The target is an HPt domain-containing protein from Heliobacterium.

Target sequence: MGYSIEEAAAALTLAPEDLQDIFEAFFAEAAETLERCEPAIRNGDFAMLGELVHDLKGSASNLRMEQVRELAYQLELAAKEGNMEKIQTDFSKLSLEVVRLKEQIQRYYE

Starting nanobody, numbered sequentially along the chain: QVQLVESGGGLVQAGGSLRLSCAASGSIENPFSMGWYRQAPGKQRELVAAIIGKSLTVYADSVKGRFTLSRDNAKNTVYLQMNSLKPEDTAVYYCNVMLKRSYWGQGTQVTVSS

The predicted pose of the binder on its target:
Amino acid sequence: MGYSIEEAAAALTLAPEDLQDIFEAFFAEAAETLERCEPAIRNGDFAMLGELVHDLKGSASNLRMEQVRELAYQLELAAKEGNMEKIQTDFSKLSLEVVRLKEQIQRYYE
Amino acid sequence: QVQLVESGGGLVQAGGSLRLSCAASGSIENPFSMGWYRQAPGKQRELVAAIIGKSLTVYADSVKGRFTLSRDNAKNTVYLQMNSLKPEDTAVYYCNVMLKRSYWGQGTQVTVSS
């Protein structure tokens, strides 16, 4: 489990209800980023892949989303190495975690 | 107001196949994701497969290579083709669509016997 909305809100000096719109924006942008990663991987455009995941890593870090940040970081490293097998594995892990985390956050606000 | 109707569950022997369907009613514009979760007795609900955005499909490691997620946009329907089923795939399977909020089906039981 790991991610705590209360702890993130406290670290950002916000109430949890203030984060709801911020999360919505983060996940909308994350979905767009992940969709752009797929053709970058397919085309072997590892420079573009690295830039995309670097941005996602930064956004996740700002929201204290440690698992997303770590998975984005690992994918960034794989892109720098040009290791396609690791890229595909790490991209799958990152994408799954983004979906899992969004579902967890939506449950919190239900 | 999105309603999700699942179908296709049932009892099947190990090694068999099932195809789950999830038909959505109401407006589904630009969902974050559409997909399937499952929950076995005494376990937490887990993500099985999802389409992120328009076409990015992802799978849990435990089902990769055996399950295929697909979508018919004209019918607002998502399908999960489950092949090479194992007893550990036994669970209630839930369709999920994530818009601004999550929408869930009522679940369909899949039981895989040895």
């Amino acid at each position: 489990m790991g991610y705590s909305i209360e702890e993130a809100a406290a670290a950002l000096t916000l109430a949890p209800e203030d984060l709801q719109d911020i999360f919505e924006a983060f996940f909308a942008e994350a979905a767009e980023t992940l969709e752009r990663c797929e053709p970058a991987i397919r085309n072997g455009d590892f420079a573009m892949l690295g830039e995309l995941v670097h941005d996602l890593k930064g956004s996740a870090s700002n929201l204290r989303m440690e698992q997303v940040r770590e998975l984005a970081y690992q994918l960034e490293l794989a892109a720098k190495e040009g290791n396609m097998e690791k890229i595909q594995t790490d991209f799958s892990k990152l994408s799954l975690e983004v979906v899992r985390l969004k579902e967890q956050i939506q449950r919190y606000y239900e | 107001q999105v309603q999700l109707v699942e179908s296709g569950g049932g009892l099947v022997q190990a090694g068999g196949s099932l195809r789950l369907s999830c038909a959505a009613s109401g407006s589904i514009e630009n969902p974050f994701s559409m997909g399937w979760y499952r929950q076995a007795p005494g376990k937490q609900r887990e993500l099985v497969a999802a389409i992120i955005g328009k076409s990015l499909t992802v799978y849990a490691d435990s089902v990769k290579g055996r399950f295929t997620l697909s979508r018919d946009n004209a019918k607002n329907t998502v399908y999960l083709q489950m092949n090479s089923l194992k007893p550990e795939d036994t669970a209630v399977y839930y369709c999920n669509v994530m818009l601004k909020r999550s929408y869930w089906g009522q679940g369909t039981q899949v039981t895989v016997s040895s």

All structures and binding effects described here are predictions from computer models, not measurements.

## Mutant 1: F32Q and K54G

Together, F32Q and K54G greatly reduced predicted binding. The nanobody's Phe32, in CDR1, had packed against target Phe27, Ala31, Val98, Val99 and Lys102, while the backbone of Lys54, in CDR2, hydrogen-bonded to target Glu35. The mutant had no reliable pose. Polar glutamine probably suited that largely hydrophobic patch poorly, though glycine may also have loosened CDR2. The starting nanobody remained the working design.

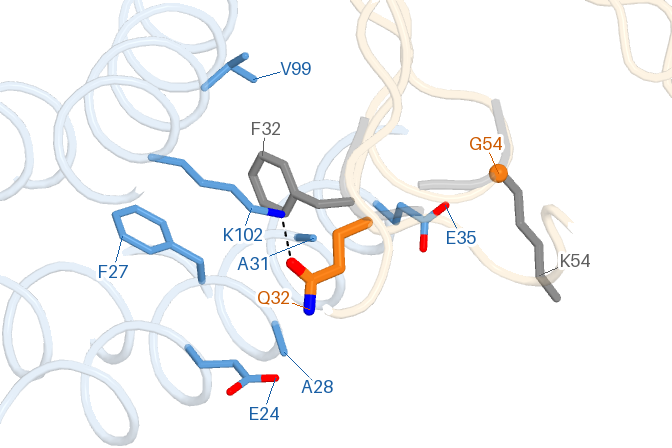
F32Q and K54G near target Phe27, Ala31, Glu35, Val99 and Lys102, with old side chains gray, new ones orange and target residues blue. Dashes in these pictures mark polar contacts in a single prediction; the discussion ignores those that don't recur across predictions.

## Mutant 2: L99N

The L99N mutant was predicted to bind far more weakly and was dropped. Leu99, in CDR3, had hydrogen-bonded to target Gln106 through its backbone. Asparagine has the same backbone, so this contact does not explain why the model could no longer place the nanobody confidently.

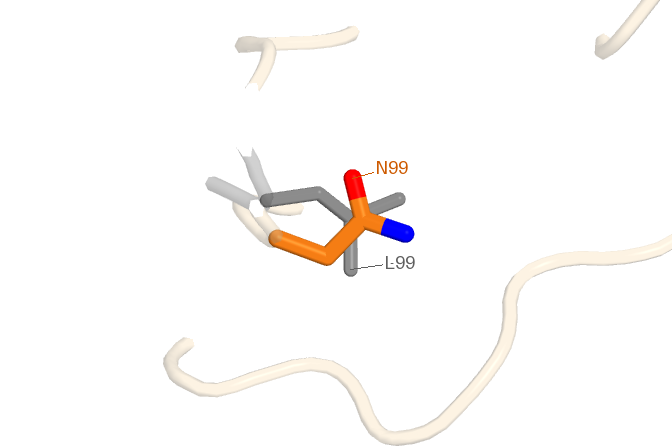
L99N overlaid on the working design's pose, with no target residue close enough to show.

## Mutant 3: V58Y and Y59E

Combining V58Y with Y59E was expected to reduce affinity sharply. In CDR2, Val58 had rested against target Ser95 and Leu96, and Tyr59 had only grazed Ser92 and Leu96. No dependable pose emerged, and neither mutation was kept. Crowding at position 58 or the new charge at 59 could have been responsible.

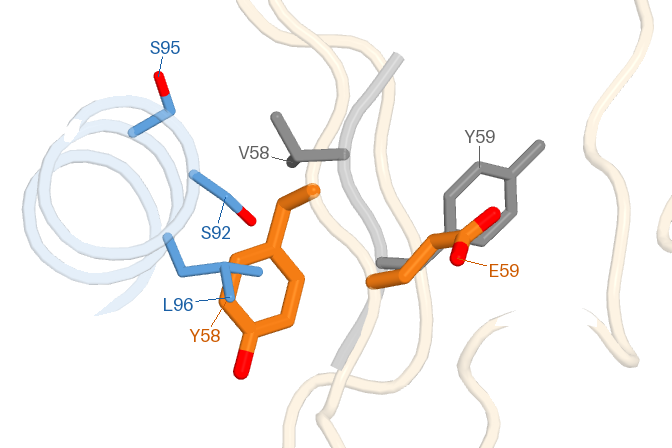
V58Y and Y59E overlaid on the working design's pose, near target Ser92, Ser95 and Leu96.

## Mutant 4: K100Q

With K100Q, predicted binding fell steeply and the pose became uncertain, so lysine stayed. Lys100, in CDR3, had made a backbone hydrogen bond to target Gln106, which glutamine could also make. Losing a positive charge near an acidic target may have mattered, although Lys100 had formed no salt bridge.

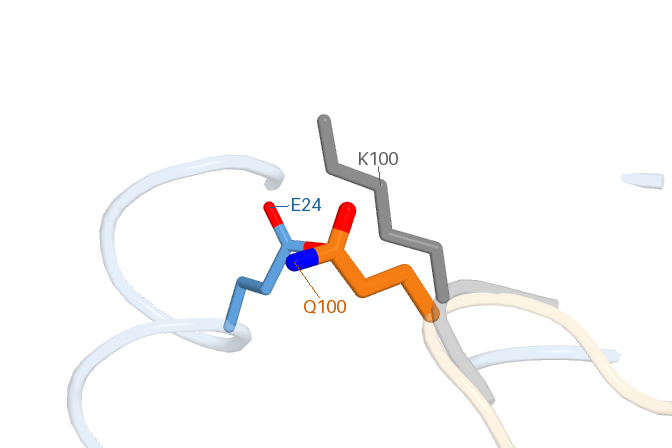
K100Q overlaid on the working design's pose, with target Glu24.

## Mutant 5: G53D and S102G

G53D with S102G gave much weaker predicted binding and no convincing pose. Gly53, in CDR2, had just brushed target Glu35, which aspartate might repel. Ser102, in CDR3, had hydrogen-bonded to target Gln106 through both backbone and side chain, and glycine lacks the hydroxyl. The two effects could not be separated, and both mutations were discarded.

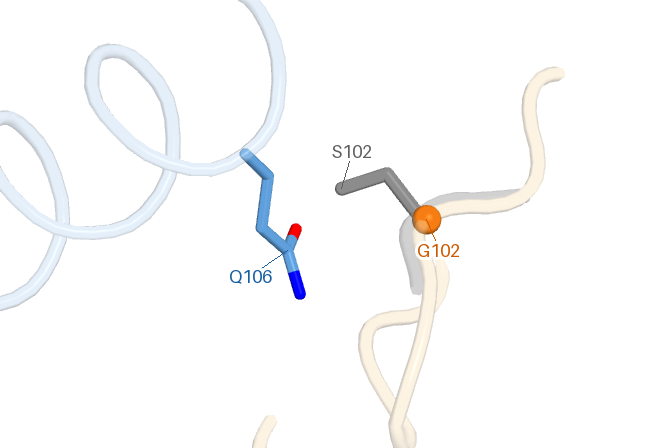
S102G overlaid on the working design's pose, beside target Gln106.

## Mutant 6: G53Y

G53Y alone was also expected to reduce affinity greatly, and was not kept. A large ring replaced the glycine beside target Glu35, and no reliable pose remained. Since tyrosine is uncharged, the loop may have needed glycine's small size or backbone freedom.

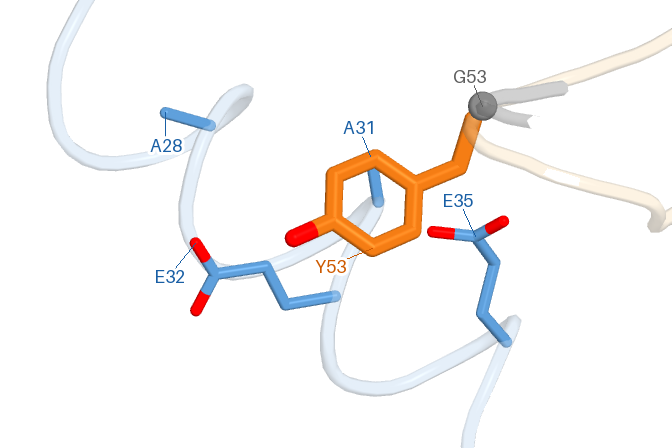
G53Y overlaid on the working design's pose, near target Ala28, Ala31, Glu32 and Glu35.

## Mutant 7: M98W and R101N

The CDR3 pair M98W and R101N was predicted to bind much more weakly. Met98 had lain against target Val99, Lys102, Glu103 and Gln106, whereas Arg101 had scarcely reached Gln106. The mutant could not be placed confidently and was set aside. Rigid tryptophan may have fitted worse than flexible methionine, but losing arginine could also have contributed.

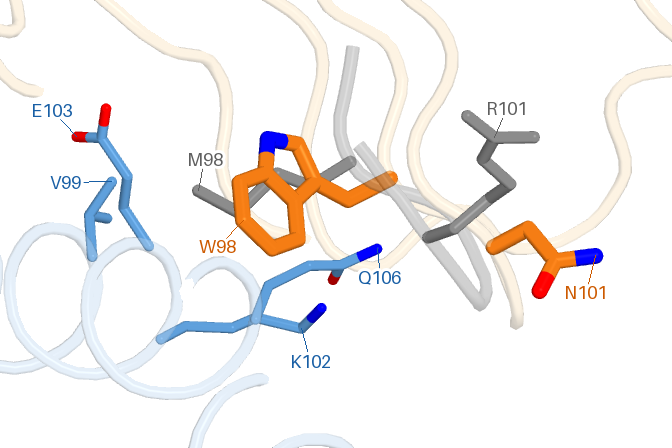
M98W and R101N with target Val99, Lys102, Glu103 and Gln106.

## Mutant 8: L99F

L99F sharply reduced predicted binding, so leucine stayed. The pose was again uncertain, which Leu99's backbone bond to target Gln106 does not explain. With both polar and aromatic replacements faring poorly, leucine may have helped shape CDR3.

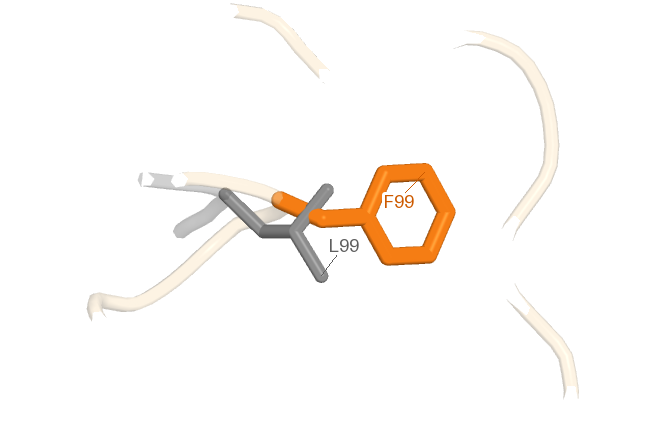
L99F overlaid on the working design's pose, with no target residue near enough to draw.

## Mutant 9: F32V and S102A

Predicted binding dropped heavily with F32V and S102A, and neither was retained. Valine offered less surface to the target patch around Phe27, Ala31 and Val99, while alanine removed the hydroxyl that had bonded to target Gln106. Either loss might explain the absence of a dependable pose.

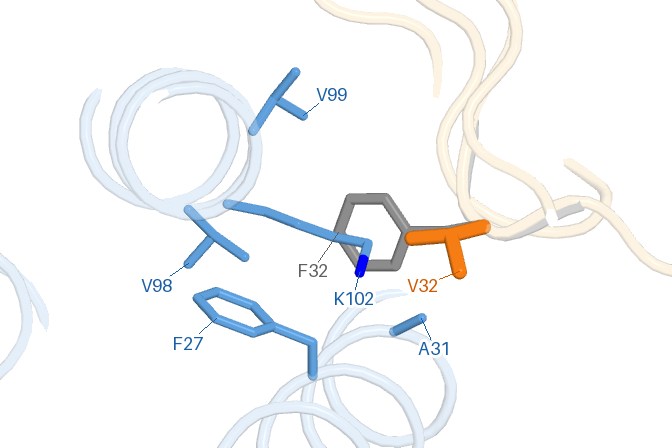
F32V overlaid on the working design's pose, facing target Phe27, Ala31, Val98, Val99 and Lys102.

## Mutant 10: P31A and K54H

P31A with K54H improved predicted binding, and this mutant became the working design. Neither proline nor alanine at CDR1 position 31 made steady contact with the target, and His54 kept lysine's backbone hydrogen bond to target Glu35. These contacts did not explain the gain, and neither mutation could be credited from this pair alone.

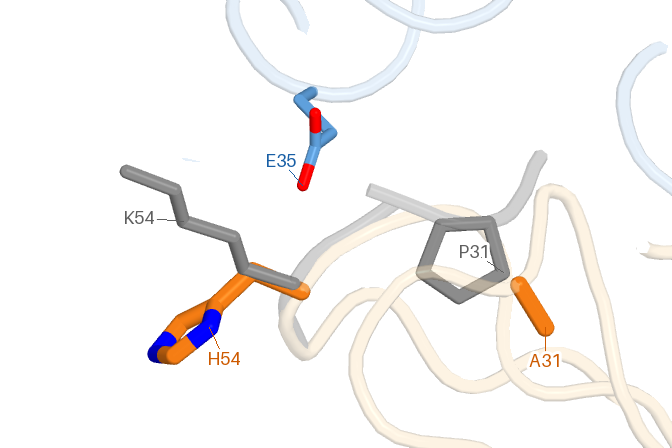
P31A and K54H, with target Glu35.

## Mutant 11: I52R and H54I

Adding I52R and H54I was expected to reduce affinity severely. Ile52, in CDR2, had nestled against target Ala31, Ser95 and Val99, and His54's backbone had bonded to Glu35. No reliable pose was found, and the pair was dropped. Long, charged arginine plausibly misfitted that mostly nonpolar spot, although isoleucine at 54 may have shared the blame.

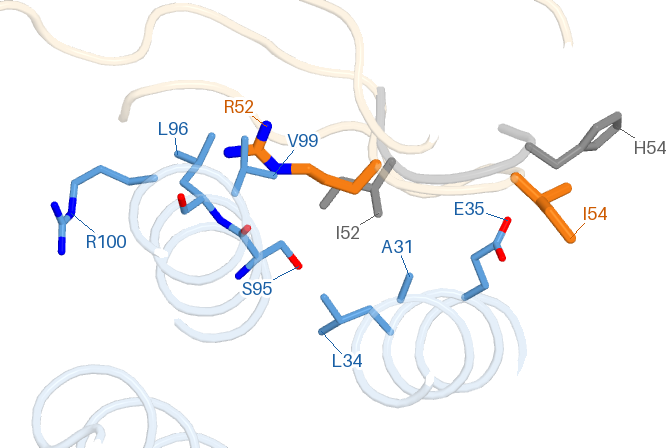
I52R and H54I overlaid on the working design's pose, near target Ala31, Leu34, Glu35, Ser95 and Val99.

## Mutant 12: G53K

The G53K mutant was predicted to bind far more weakly and was not adopted. Where glycine had skimmed target Glu35, lysine formed salt bridges with target Glu29 and Asp55 and a hydrogen bond to Ser59, but in a different pose. Acidic, aromatic and basic replacements had now all accompanied large losses, suggesting that the original arrangement left little room here.

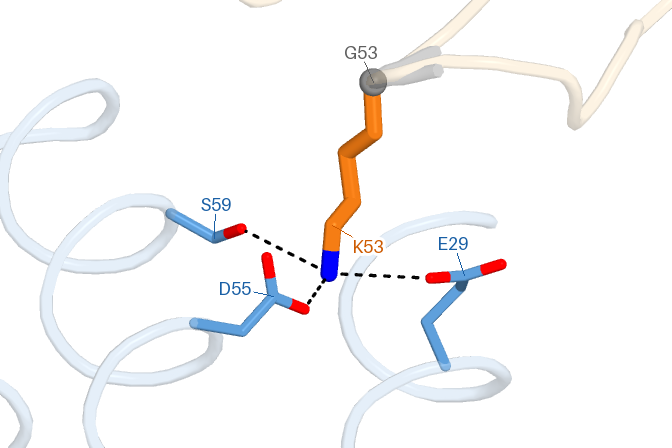
G53K with target Glu29, Asp55 and Ser59, the earlier nanobody overlaid on the new pose.

## Mutant 13: Y59R

Y59R greatly reduced predicted binding and left the pose uncertain, so tyrosine was retained. Tyr59's marginal contact with target Ser92 and Leu96 hardly accounts for this. Its ring may instead have supported the nanobody's own fold, a role neither arginine nor the earlier glutamate would readily fill.

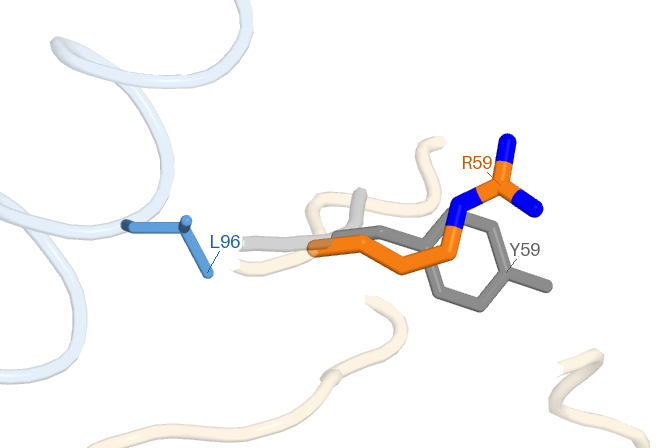
Y59R overlaid on the working design's pose, near target Leu96.

## Mutant 14: I52N and S102I

With I52N and S102I, predicted binding was much weaker and no convincing pose emerged. Asparagine put a polar group where Ile52 had met target Ala31, Ser95 and Val99. In this working design, Ser102's backbone had bonded to target Glu110, and bulkier isoleucine might have disturbed that part of CDR3. Their effects were not separable, and both were discarded.

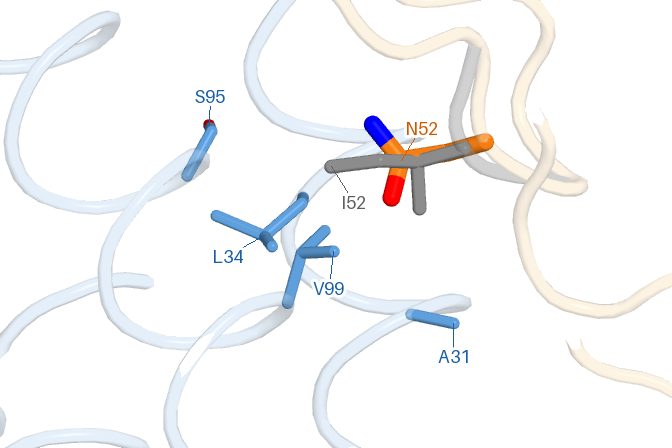
I52N overlaid on the working design's pose, near target Ala31, Leu34, Ser95 and Val99.

## Mutant 15: I52Y

On its own, I52Y was expected to reduce affinity greatly. Isoleucine's packing against target Ala31, Ser95 and Val99 gave way to an unreliable pose, so isoleucine stayed. Together with the arginine and asparagine mutants, this suggested that the site favored a compact aliphatic side chain.

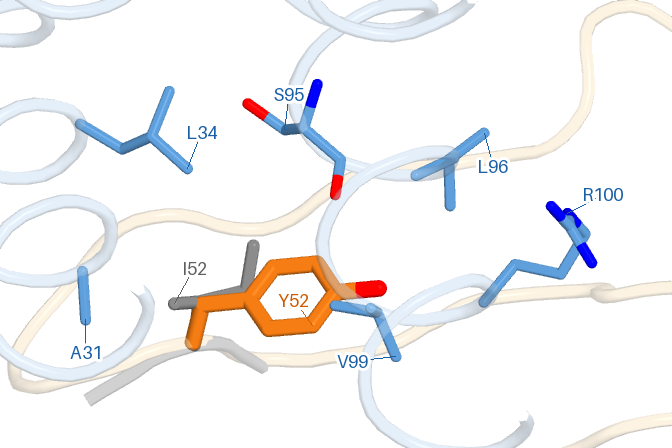
I52Y overlaid on the working design's pose, near target Ala31, Leu34, Ser95, Leu96 and Val99.

## Mutant 16: H54K

H54K improved predicted binding and was kept. Both residues made the same backbone hydrogen bond to target Glu35, so that contact does not explain the difference. Lysine's more consistent positive charge may have better complemented the acidic surface nearby.

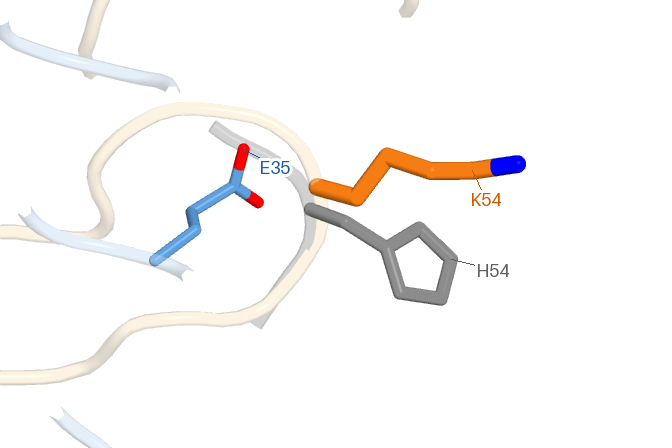
H54K beside target Glu35.

## What the target wants

Mutant 16 was the best design overall: QVQLVESGGGLVQAGGSLRLSCAASGSIENAFSMGWYRQAPGKQRELVAAIIGKSLTVYADSVKGRFTLSRDNAKNTVYLQMNSLKPEDTAVYYCNVMLKRSYWGQGTQVTVSS

With Lys54 restored, it differed from the start only by P31A, yet was predicted to bind far more tightly, with a confidently modelled interface. Since Ala31 made no steady target contact, removing proline may have helped indirectly, by letting CDR1 position Phe32 and Ser33 better.

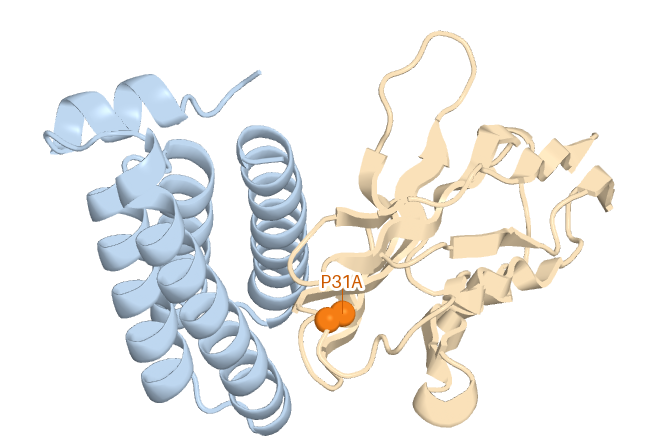
The whole final complex, with the target pale blue, the nanobody pale orange and the changed Ala31 side chain as orange spheres.

The predictions favor hydrophobic coverage of the target's helical face. Nanobody Phe32, Ser33, Leu47, Ile52 and Met98 converged on target Val99, while Leu56 packed against target Leu34, Glu35, Glu38 and Phe91, and Val58 against Ser95 and Leu96. Hydrogen bonds completed the interface: the Lys54 backbone to target Glu35, the Leu99 and Lys100 backbones to Gln106, and Ser102 and Trp104 to Glu103.

In the nanobody, they favor alanine over proline at 31, compact isoleucine at 52, glycine at 53, lysine at 54 and 100, tyrosine at 59 and leucine at 99. Aromatic Phe32, small Val58, flexible Met98 and polar Ser102 also look worth keeping, though they were changed only in pairs. The predictions argue against adding bulk or polarity to the packed center, and against assuming that a residue is free to vary because its side chain makes little contact with the target.